The starting design is an 82-residue minibinder that rests its first two helices and the loop between them against a bacterial response regulator receiver domain protein. All structures and binding effects described here come from computation, and none has been measured in an experiment.

Target sequence: MNTQSRLEGKRILVVDDEEDVLETLVALLDICRVTTATTFEEAEKLLKSRPFDMTILDIMGVKGYELLDIAKEKGVTAVMLTAHALTVNDTVKSFKKGAAFYVPKEKMANLPVYLEDVFEGIKKGKRFWWRWLDRMGPYYDERFGDEWRDKNKKFLEGLKYRV

Starting design: SEEEGGEQTEEDKEADRQLRRDYQKLHKEILAEGKRRGVDFSNHPLYEKFLYSVLNMPKKFTKRQRKEYYALFDETRRKILN

Here is the predicted structure of the unmutated complex.
Amino acid sequence: MNTQSRLEGKRILVVDDEEDVLETLVALLDICRVTTATTFEEAEKLLKSRPFDMTILDIMGVKGYELLDIAKEKGVTAVMLTAHALTVNDTVKSFKKGAAFYVPKEKMANLPVYLEDVFEGIKKGKRFWWRWLDRMGPYYDERFGDEWRDKNKKFLEGLKYRV
Amino acid sequence: SEEEGGEQTEEDKEADRQLRRDYQKLHKEILAEGKRRGVDFSNHPLYEKFLYSVLNMPKKFTKRQRKEYYALFDETRRKILN
């Protein structure tokens, strides 16, 4: 029935200290209303003063975890974006702090698909974690081996039971 | 002096800026081509490699790195846009 992208017209704050990353994301999300910030202070001011449907936060370089706390306080859905040095611990930390999705930069070409998933989940009242594990589980299996699931079994089972 | 210890010349800085502009322009052309053709490049291996390279650009390029980046640029333009 509805053929329009769930991204069209969405107000997205993208925070990363690297201008090339910001320009790439602006181009990739050209149907959205994207606002960019290169520093923690700039991003904090924007989150506190303007409405956003979502924020995309680099973990390093801009104090991404502190911005995640602010986004949660303001009711802004947060997607974490990480550098190539991906770790399971940062993934777990991000979700425990309320992130809706966690994306390695290696998977950036598919970012719009992941954001559609997040917005669909919000609109339909469904849990995001399920979609994240479907999308990224095989990538994590390949990158970290099957042991990462066993070592994080409690966390992953906790995601399973979230409504 | 030959022993300047890594400080870039203005020509090096301009070459880096031009490479960054070329890459961003090509990215926008790829996205526009996908819209025109109705093709989703998001899982195309060459596009994934291209985008990953943009996201991991060094702050300063060596001559070898610039050569490697332009090799990928040329291959990507040829195979995706041609």

Binder helix 1 follows a helical stretch of the target. The binder's Arg20, Lys28 and Lys35 form salt bridges with the target's Asp20, Glu23 and Asp30, respectively. Between them, binder Gln24 hydrogen bonds to target Thr24 and the backbone of target Asp20, binder His27 leans on target Thr24, and binder Leu31 covers target Ala27 and Leu28.

The binder's loop residues Ser42 and Asn43 hydrogen bond to Asn110 in a target loop. From binder helix 2, Tyr47 and Leu51 meet target Ala109, Tyr52 meets target Glu106, and Leu55 lies against target Val21 and Met108. Each trial is made on the parent sequence, meaning the best design so far, and is compared with it.

Trial 1 makes the change Leu31→Asp in binder helix 1, and computed binding goes down sharply. The leucine sits against target Ala27 and Leu28, whereas the aspartate variant cannot be placed on the target with confidence. A short, charged side chain is probably a poor partner for this nonpolar patch, since it would have to shed water with little in return. Leu31 stays.

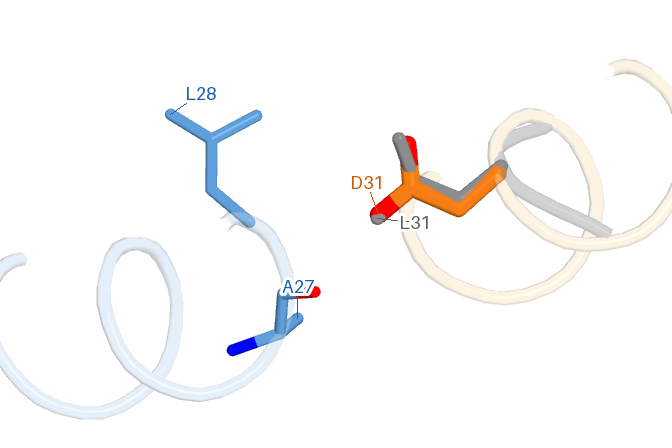
Leu31→Asp laid onto the parent's pose beside target Ala27 and Leu28, with the old side chain in gray, the new one in orange and target residues in blue. The close-ups each come from a single predicted structure, whose polar contacts are dashed; some don't hold up in repeat predictions, and the text doesn't count them.

In trial 2, His27→Leu in binder helix 1 leaves computed binding about the same. Both side chains rest against target Thr24, which suggests that this contact does not depend on the polar ring of histidine. The change is not kept.

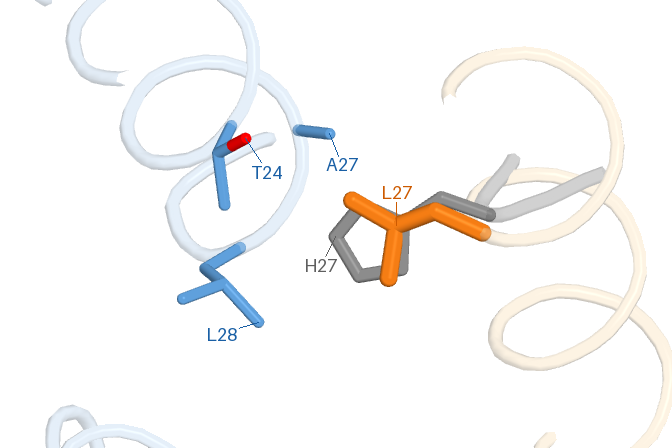
His27→Leu, shown with target Thr24, Ala27 and Leu28.

Trial 3 introduces Glu68→Gln in binder helix 3, and computed binding holds level. Neither residue has a lasting contact with the target. Elsewhere, binder Leu55 gains a contact with target Lys105, to no evident benefit. The starting design remains the parent sequence.

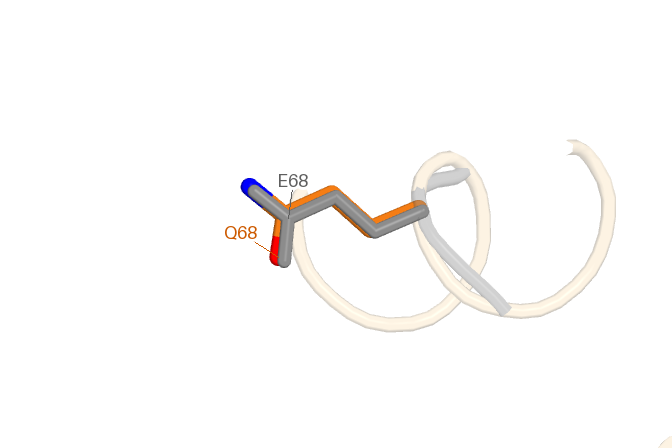
Glu68→Gln, with no target residue near enough to be drawn.

With Gln24→Glu in binder helix 1, trial 4 sends computed binding far down. The glutamine lies against target Glu23 while hydrogen bonding to target Thr24 and the Asp20 backbone, and the variant has no reliable bound position. Glutamate has nearly the same shape, but it lacks the amide's hydrogen bond donor and brings a negative charge close to acidic target residues. Either could explain the loss, and Gln24 is retained.

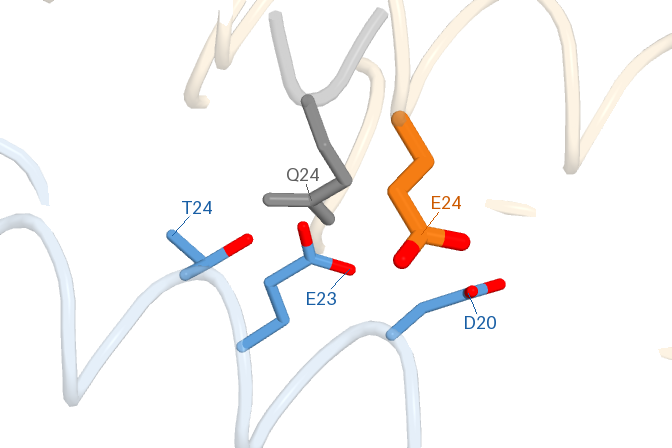
Gln24→Glu, shown with target Asp20, Glu23 and Thr24.

Trial 5 makes the change Glu48→Gln in binder helix 2, and computed binding goes up. The glutamate only grazes target Ala109, and the glutamine grazes target Ala109 and Asn110. Binder Leu55 also picks up target Lys105, but it did so in trial 3 without benefit, so the contacts do not readily explain the gain. Removing a negative charge near a largely acidic site may be what helps. Gln48 enters the parent sequence.

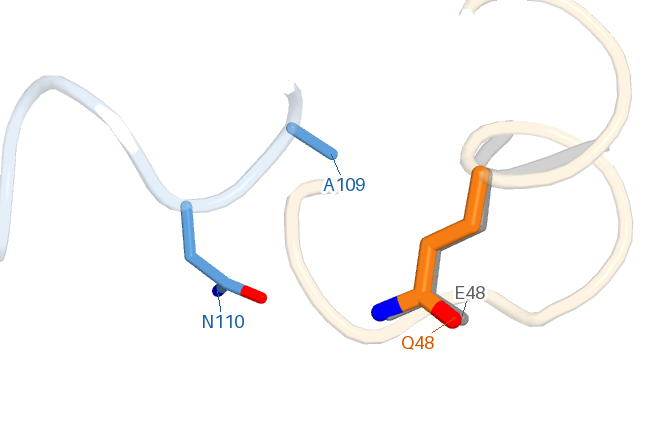
Glu48→Gln beside target Ala109 and Asn110.

Arg64→Lys in binder helix 3, the change in trial 6, has no appreciable effect on computed binding. The positive charge is preserved, and neither side chain engages the target steadily. The parent sequence keeps Arg64.

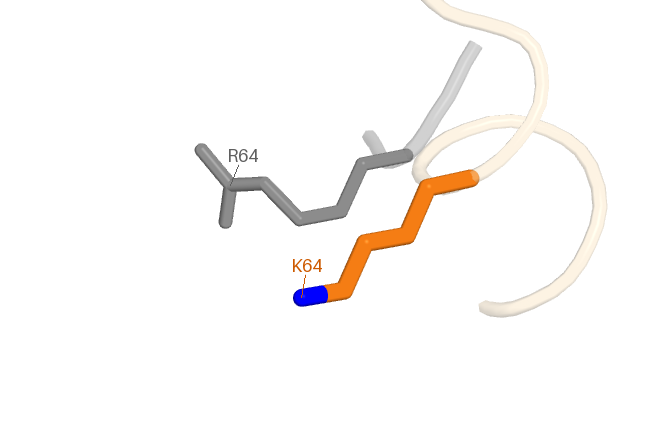
Arg64→Lys, with no target residue close enough to appear.

Trial 7 puts Leu51→Tyr into binder helix 2, and computed binding goes down steeply. In the parent sequence, the leucine fits against target Met108 and Ala109. With tyrosine, no dependable arrangement of the complex emerges. The likely reason is that a larger, rigid ring with a polar tip cannot fit the nonpolar space that suits leucine. The change is dropped.

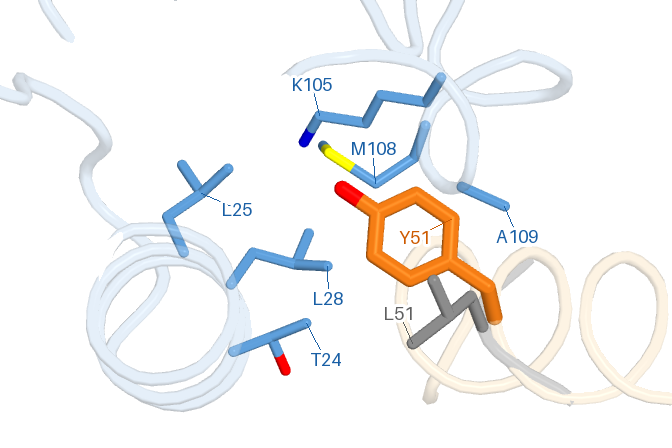
Leu51→Tyr laid onto the parent's pose, among target Thr24, Leu25, Leu28, Lys105, Met108 and Ala109.

In trial 8, the change is Val54→Leu in binder helix 2, and computed binding goes up. Valine contacts target Asp20, while leucine contacts target Thr24. The longer side chain appears to reach a more suitable partner, since threonine offers a methyl group and aspartate is charged. Leucine also tends to favor a helix more than valine does. Leu54 is carried forward alongside Gln48.

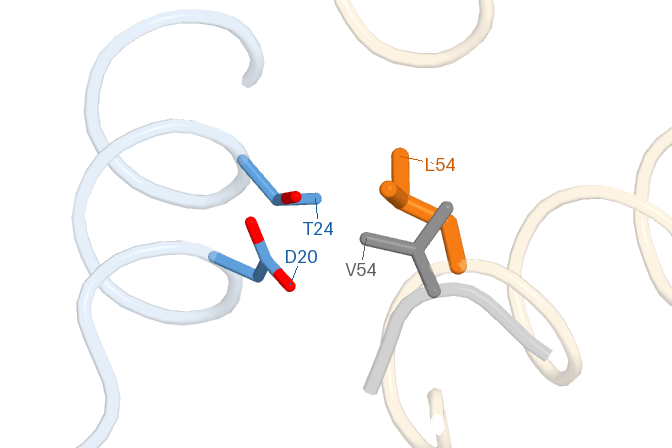
Val54→Leu, shown with target Asp20 and Thr24.

Trial 9 tests Asp74→Glu in binder helix 3, with computed binding essentially unchanged. The side chain grows by a methylene and keeps its charge, but has no persistent target contact in either form. Asp74 stays.

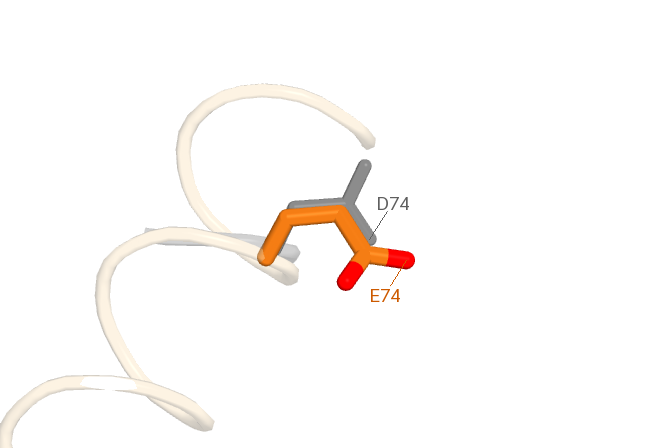
Asp74→Glu, with no target residue within drawing range.

Trial 10 applies His27→Leu to the current parent sequence, and computed binding stays about where it was. Here the binder's histidine touches target Thr24 and Leu28, while leucine touches only Thr24. Binder Ser42 also trades its hydrogen bond to target Asn110 for one to the backbone of target Ala109. These shifts seem either minor or offsetting, and His27 remains.

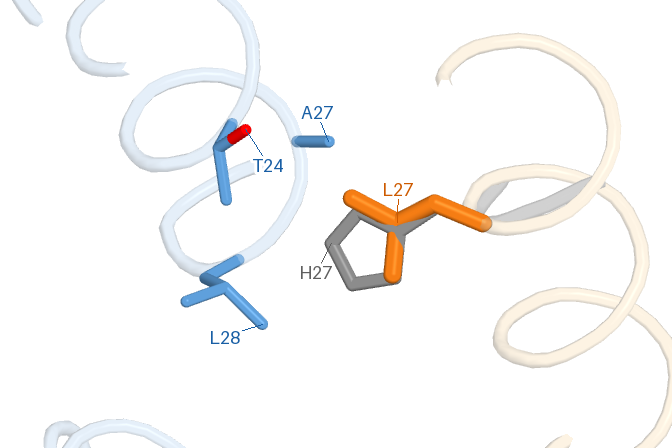
His27→Leu beside target Thr24, Ala27 and Leu28.

In trial 11, Asn56→Gln in the loop after binder helix 2 leaves computed binding level. Both amides merely brush target Ala83 and Lys105, so the extra length brings no firm interaction. The change is not adopted.

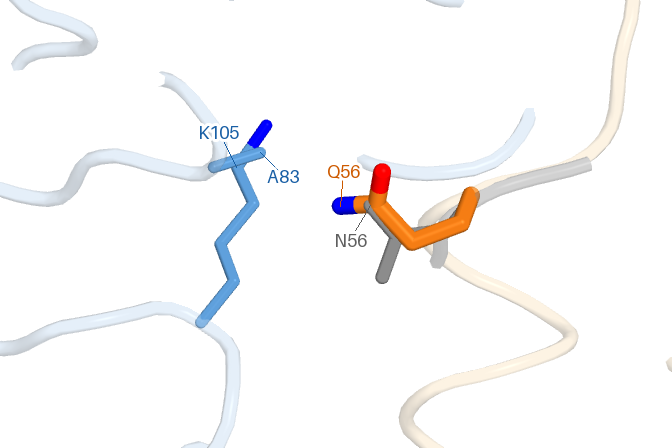
Asn56→Gln, shown with target Ala83 and Lys105.

Trial 12 combines Ser42→Ala, Asn56→Ser and Met57→Phe, all in binder loops, and computed binding goes up. At position 42, a hydrogen bond to target Asn110 gives way to simple packing against that residue. Ser56 hydrogen bonds to target Lys105, which the asparagine only brushed. Phe57, like the methionine before it, makes just a glancing contact with target Asp20. The new bond to Lys105 is a plausible contributor, but no change is tested alone, so the credit belongs to the set. All three join the parent sequence.

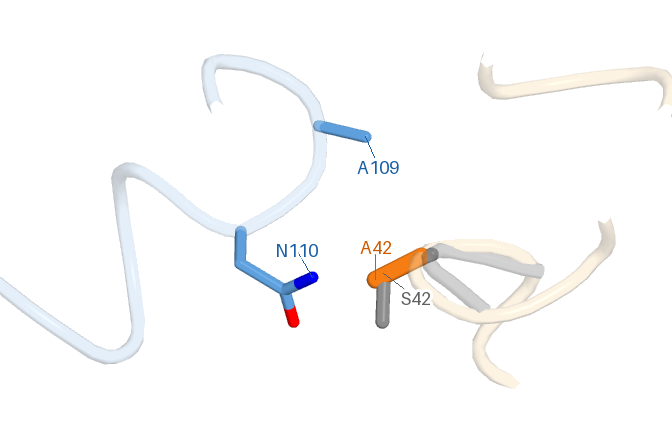
Ser42→Ala beside target Ala109 and Asn110.

Trial 13 brings His27→Trp, Lys28→Tyr and Leu31→Phe into binder helix 1, and computed binding goes down by a wide margin. Trp27 keeps the contact with target Thr24. Tyr28 loses the lysine's packing and salt bridge with target Glu23 and finds no steady replacement. Phe31 still meets target Leu28 but no longer target Ala27. The missing charge pair and a poorer fit of bulky rings are both possible causes, which this trial cannot separate. None of the changes is kept.

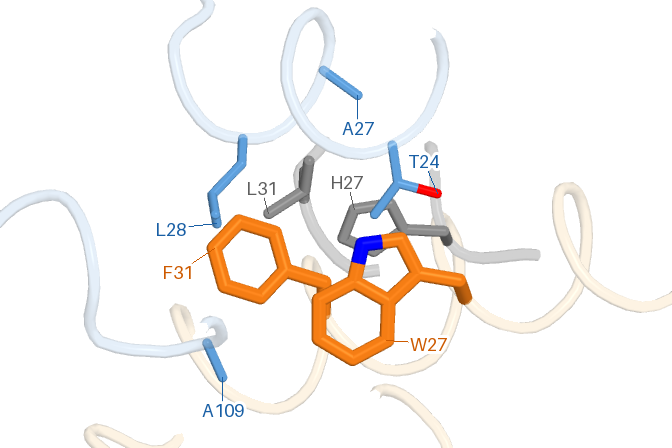
His27→Trp and Leu31→Phe, shown with target Thr24, Ala27, Leu28 and Ala109.

With Ala42→Asn in the loop after binder helix 1, computed binding in trial 14 is about the same. Alanine touches target Asn110, and asparagine extends that contact to target Ala109 without forming a hydrogen bond. The position seems to have room for a somewhat larger residue but gains little from this one. Ala42 stays.

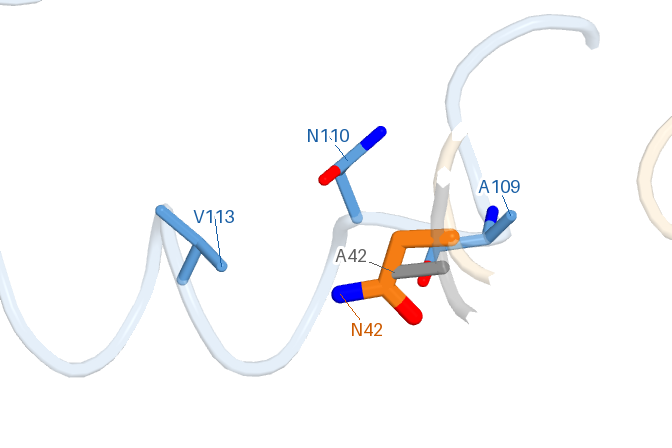
Ala42→Asn near target Ala109, Asn110 and Val113.

Trial 15 combines Gln24→Arg, Ala42→Val and Tyr52→Lys in the binder, and computed binding goes down sharply. Arg24 forms a salt bridge with target Asp20 and still lies against target Glu23, but the glutamine's hydrogen bonds are gone. Val42 touches target Ala109 as well as Asn110. Lys52 loses the tyrosine's contacts with target Lys105 and Glu106.

Other binder residues are affected too. Lys28 loses its salt bridge with target Glu23, Asn43 its hydrogen bond to target Asn110, and Leu51 its contact with target Met108, while Phe57 settles against target Asp20. The new salt bridge apparently cannot offset such widespread losses, though no single change can be blamed. The parent sequence stands.

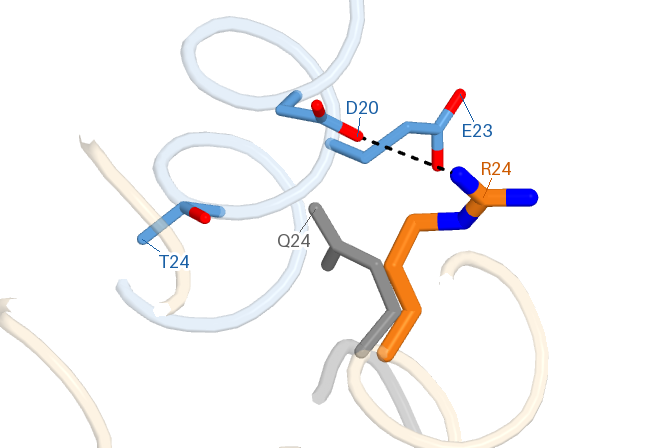
Gln24→Arg, shown with target Asp20, Glu23 and Thr24.

In trial 16, the binder takes Gln24→Lys, Lys28→His and Gln48→Met, and computed binding goes far down. In the parent sequence, Gln24 hydrogen bonds to target Asp20 and Thr24, Lys28 pairs with target Glu23, and Gln48 skims target Ala109 and Asn110. The variant's placement is too uncertain to assign new contacts. Disruption of the polar contacts along helix 1 is a reasonable inference, but the share of each change is unknown. All three are discarded.

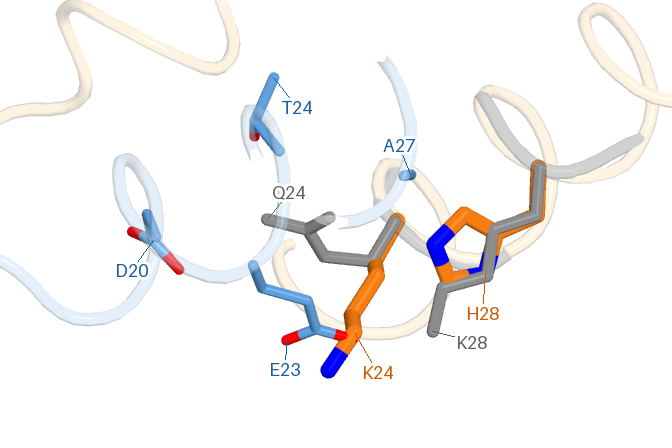
Gln24→Lys and Lys28→His laid onto the parent's pose, with target Asp20, Glu23, Thr24 and Ala27.

Trial 17 makes the binder changes Ala42→Ile, Leu55→Ala and Tyr70→Lys, and computed binding goes down. Leu55 spans target Val21, Thr24 and Met108, of which alanine reaches only Met108. Ile42 keeps the contact with target Asn110, and position 70 in helix 3 has no stable target contact before or after. Binder Leu51 and Phe57 gain contacts with target Thr24 and Asp20, respectively, while binder Asn43 loses its hydrogen bond to target Asn110. Reduced nonpolar packing at position 55 may well contribute, although it is not isolated. The changes are not kept.

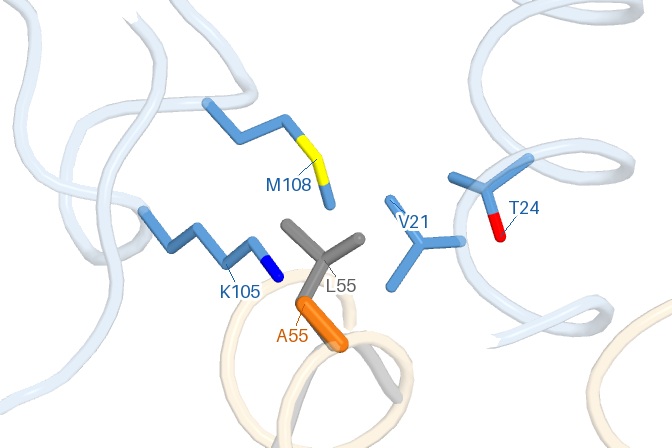
Leu55→Ala among target Val21, Thr24, Lys105 and Met108.

The best design overall is the one from trial 12, which carries Ser42→Ala, Glu48→Gln, Val54→Leu, Asn56→Ser and Met57→Phe. Its computed binding is far above that of the starting design, and its interface is predicted with confidence.

Final design: SEEEGGEQTEEDKEADRQLRRDYQKLHKEILAEGKRRGVDFANHPLYQKFLYSLLSFPKKFTKRQRKEYYALFDETRRKILN

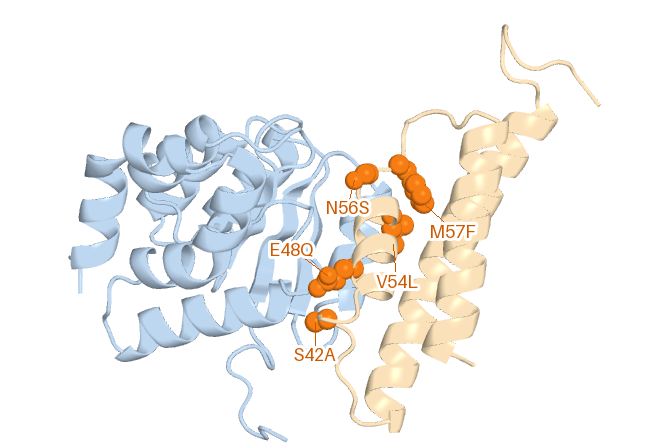
The whole final complex, with the target in pale blue, the binder in pale orange and side chains that differ from the start as orange spheres.

The predictions favor a binder that meets this target's acidic residues with positive charges and its nonpolar patches with well-fitted aliphatic side chains. On binder helix 1, that means Arg20, Lys28 and Lys35 opposite target Asp20, Glu23 and Asp30, although none of these pairs is tested alone. It also means a neutral, hydrogen bonding glutamine at binder position 24 and a leucine at 31. On helix 2, leucines at 51, 54 and 55 together cover target Val21, Thr24, Met108 and Ala109, tyrosines at 47 and 52 lie against the target loop, and glutamine is preferred to glutamate at 48. In the binder loops, Asn43 and Ser56 supply hydrogen bonds to target Asn110 and Lys105, with Ala42, Ser56 and Phe57 favored as a set.

The clearest things to avoid, by these predictions, are a negative charge at binder position 24 or 31 and a tyrosine at 51. Combinations that load helix 1 with aromatic rings, put a basic residue at 24 or shorten Leu55 also lower computed binding. Leucine at 27 and asparagine at 42 are tolerated without gain, and conservative changes on helix 3, away from the target, make little predicted difference.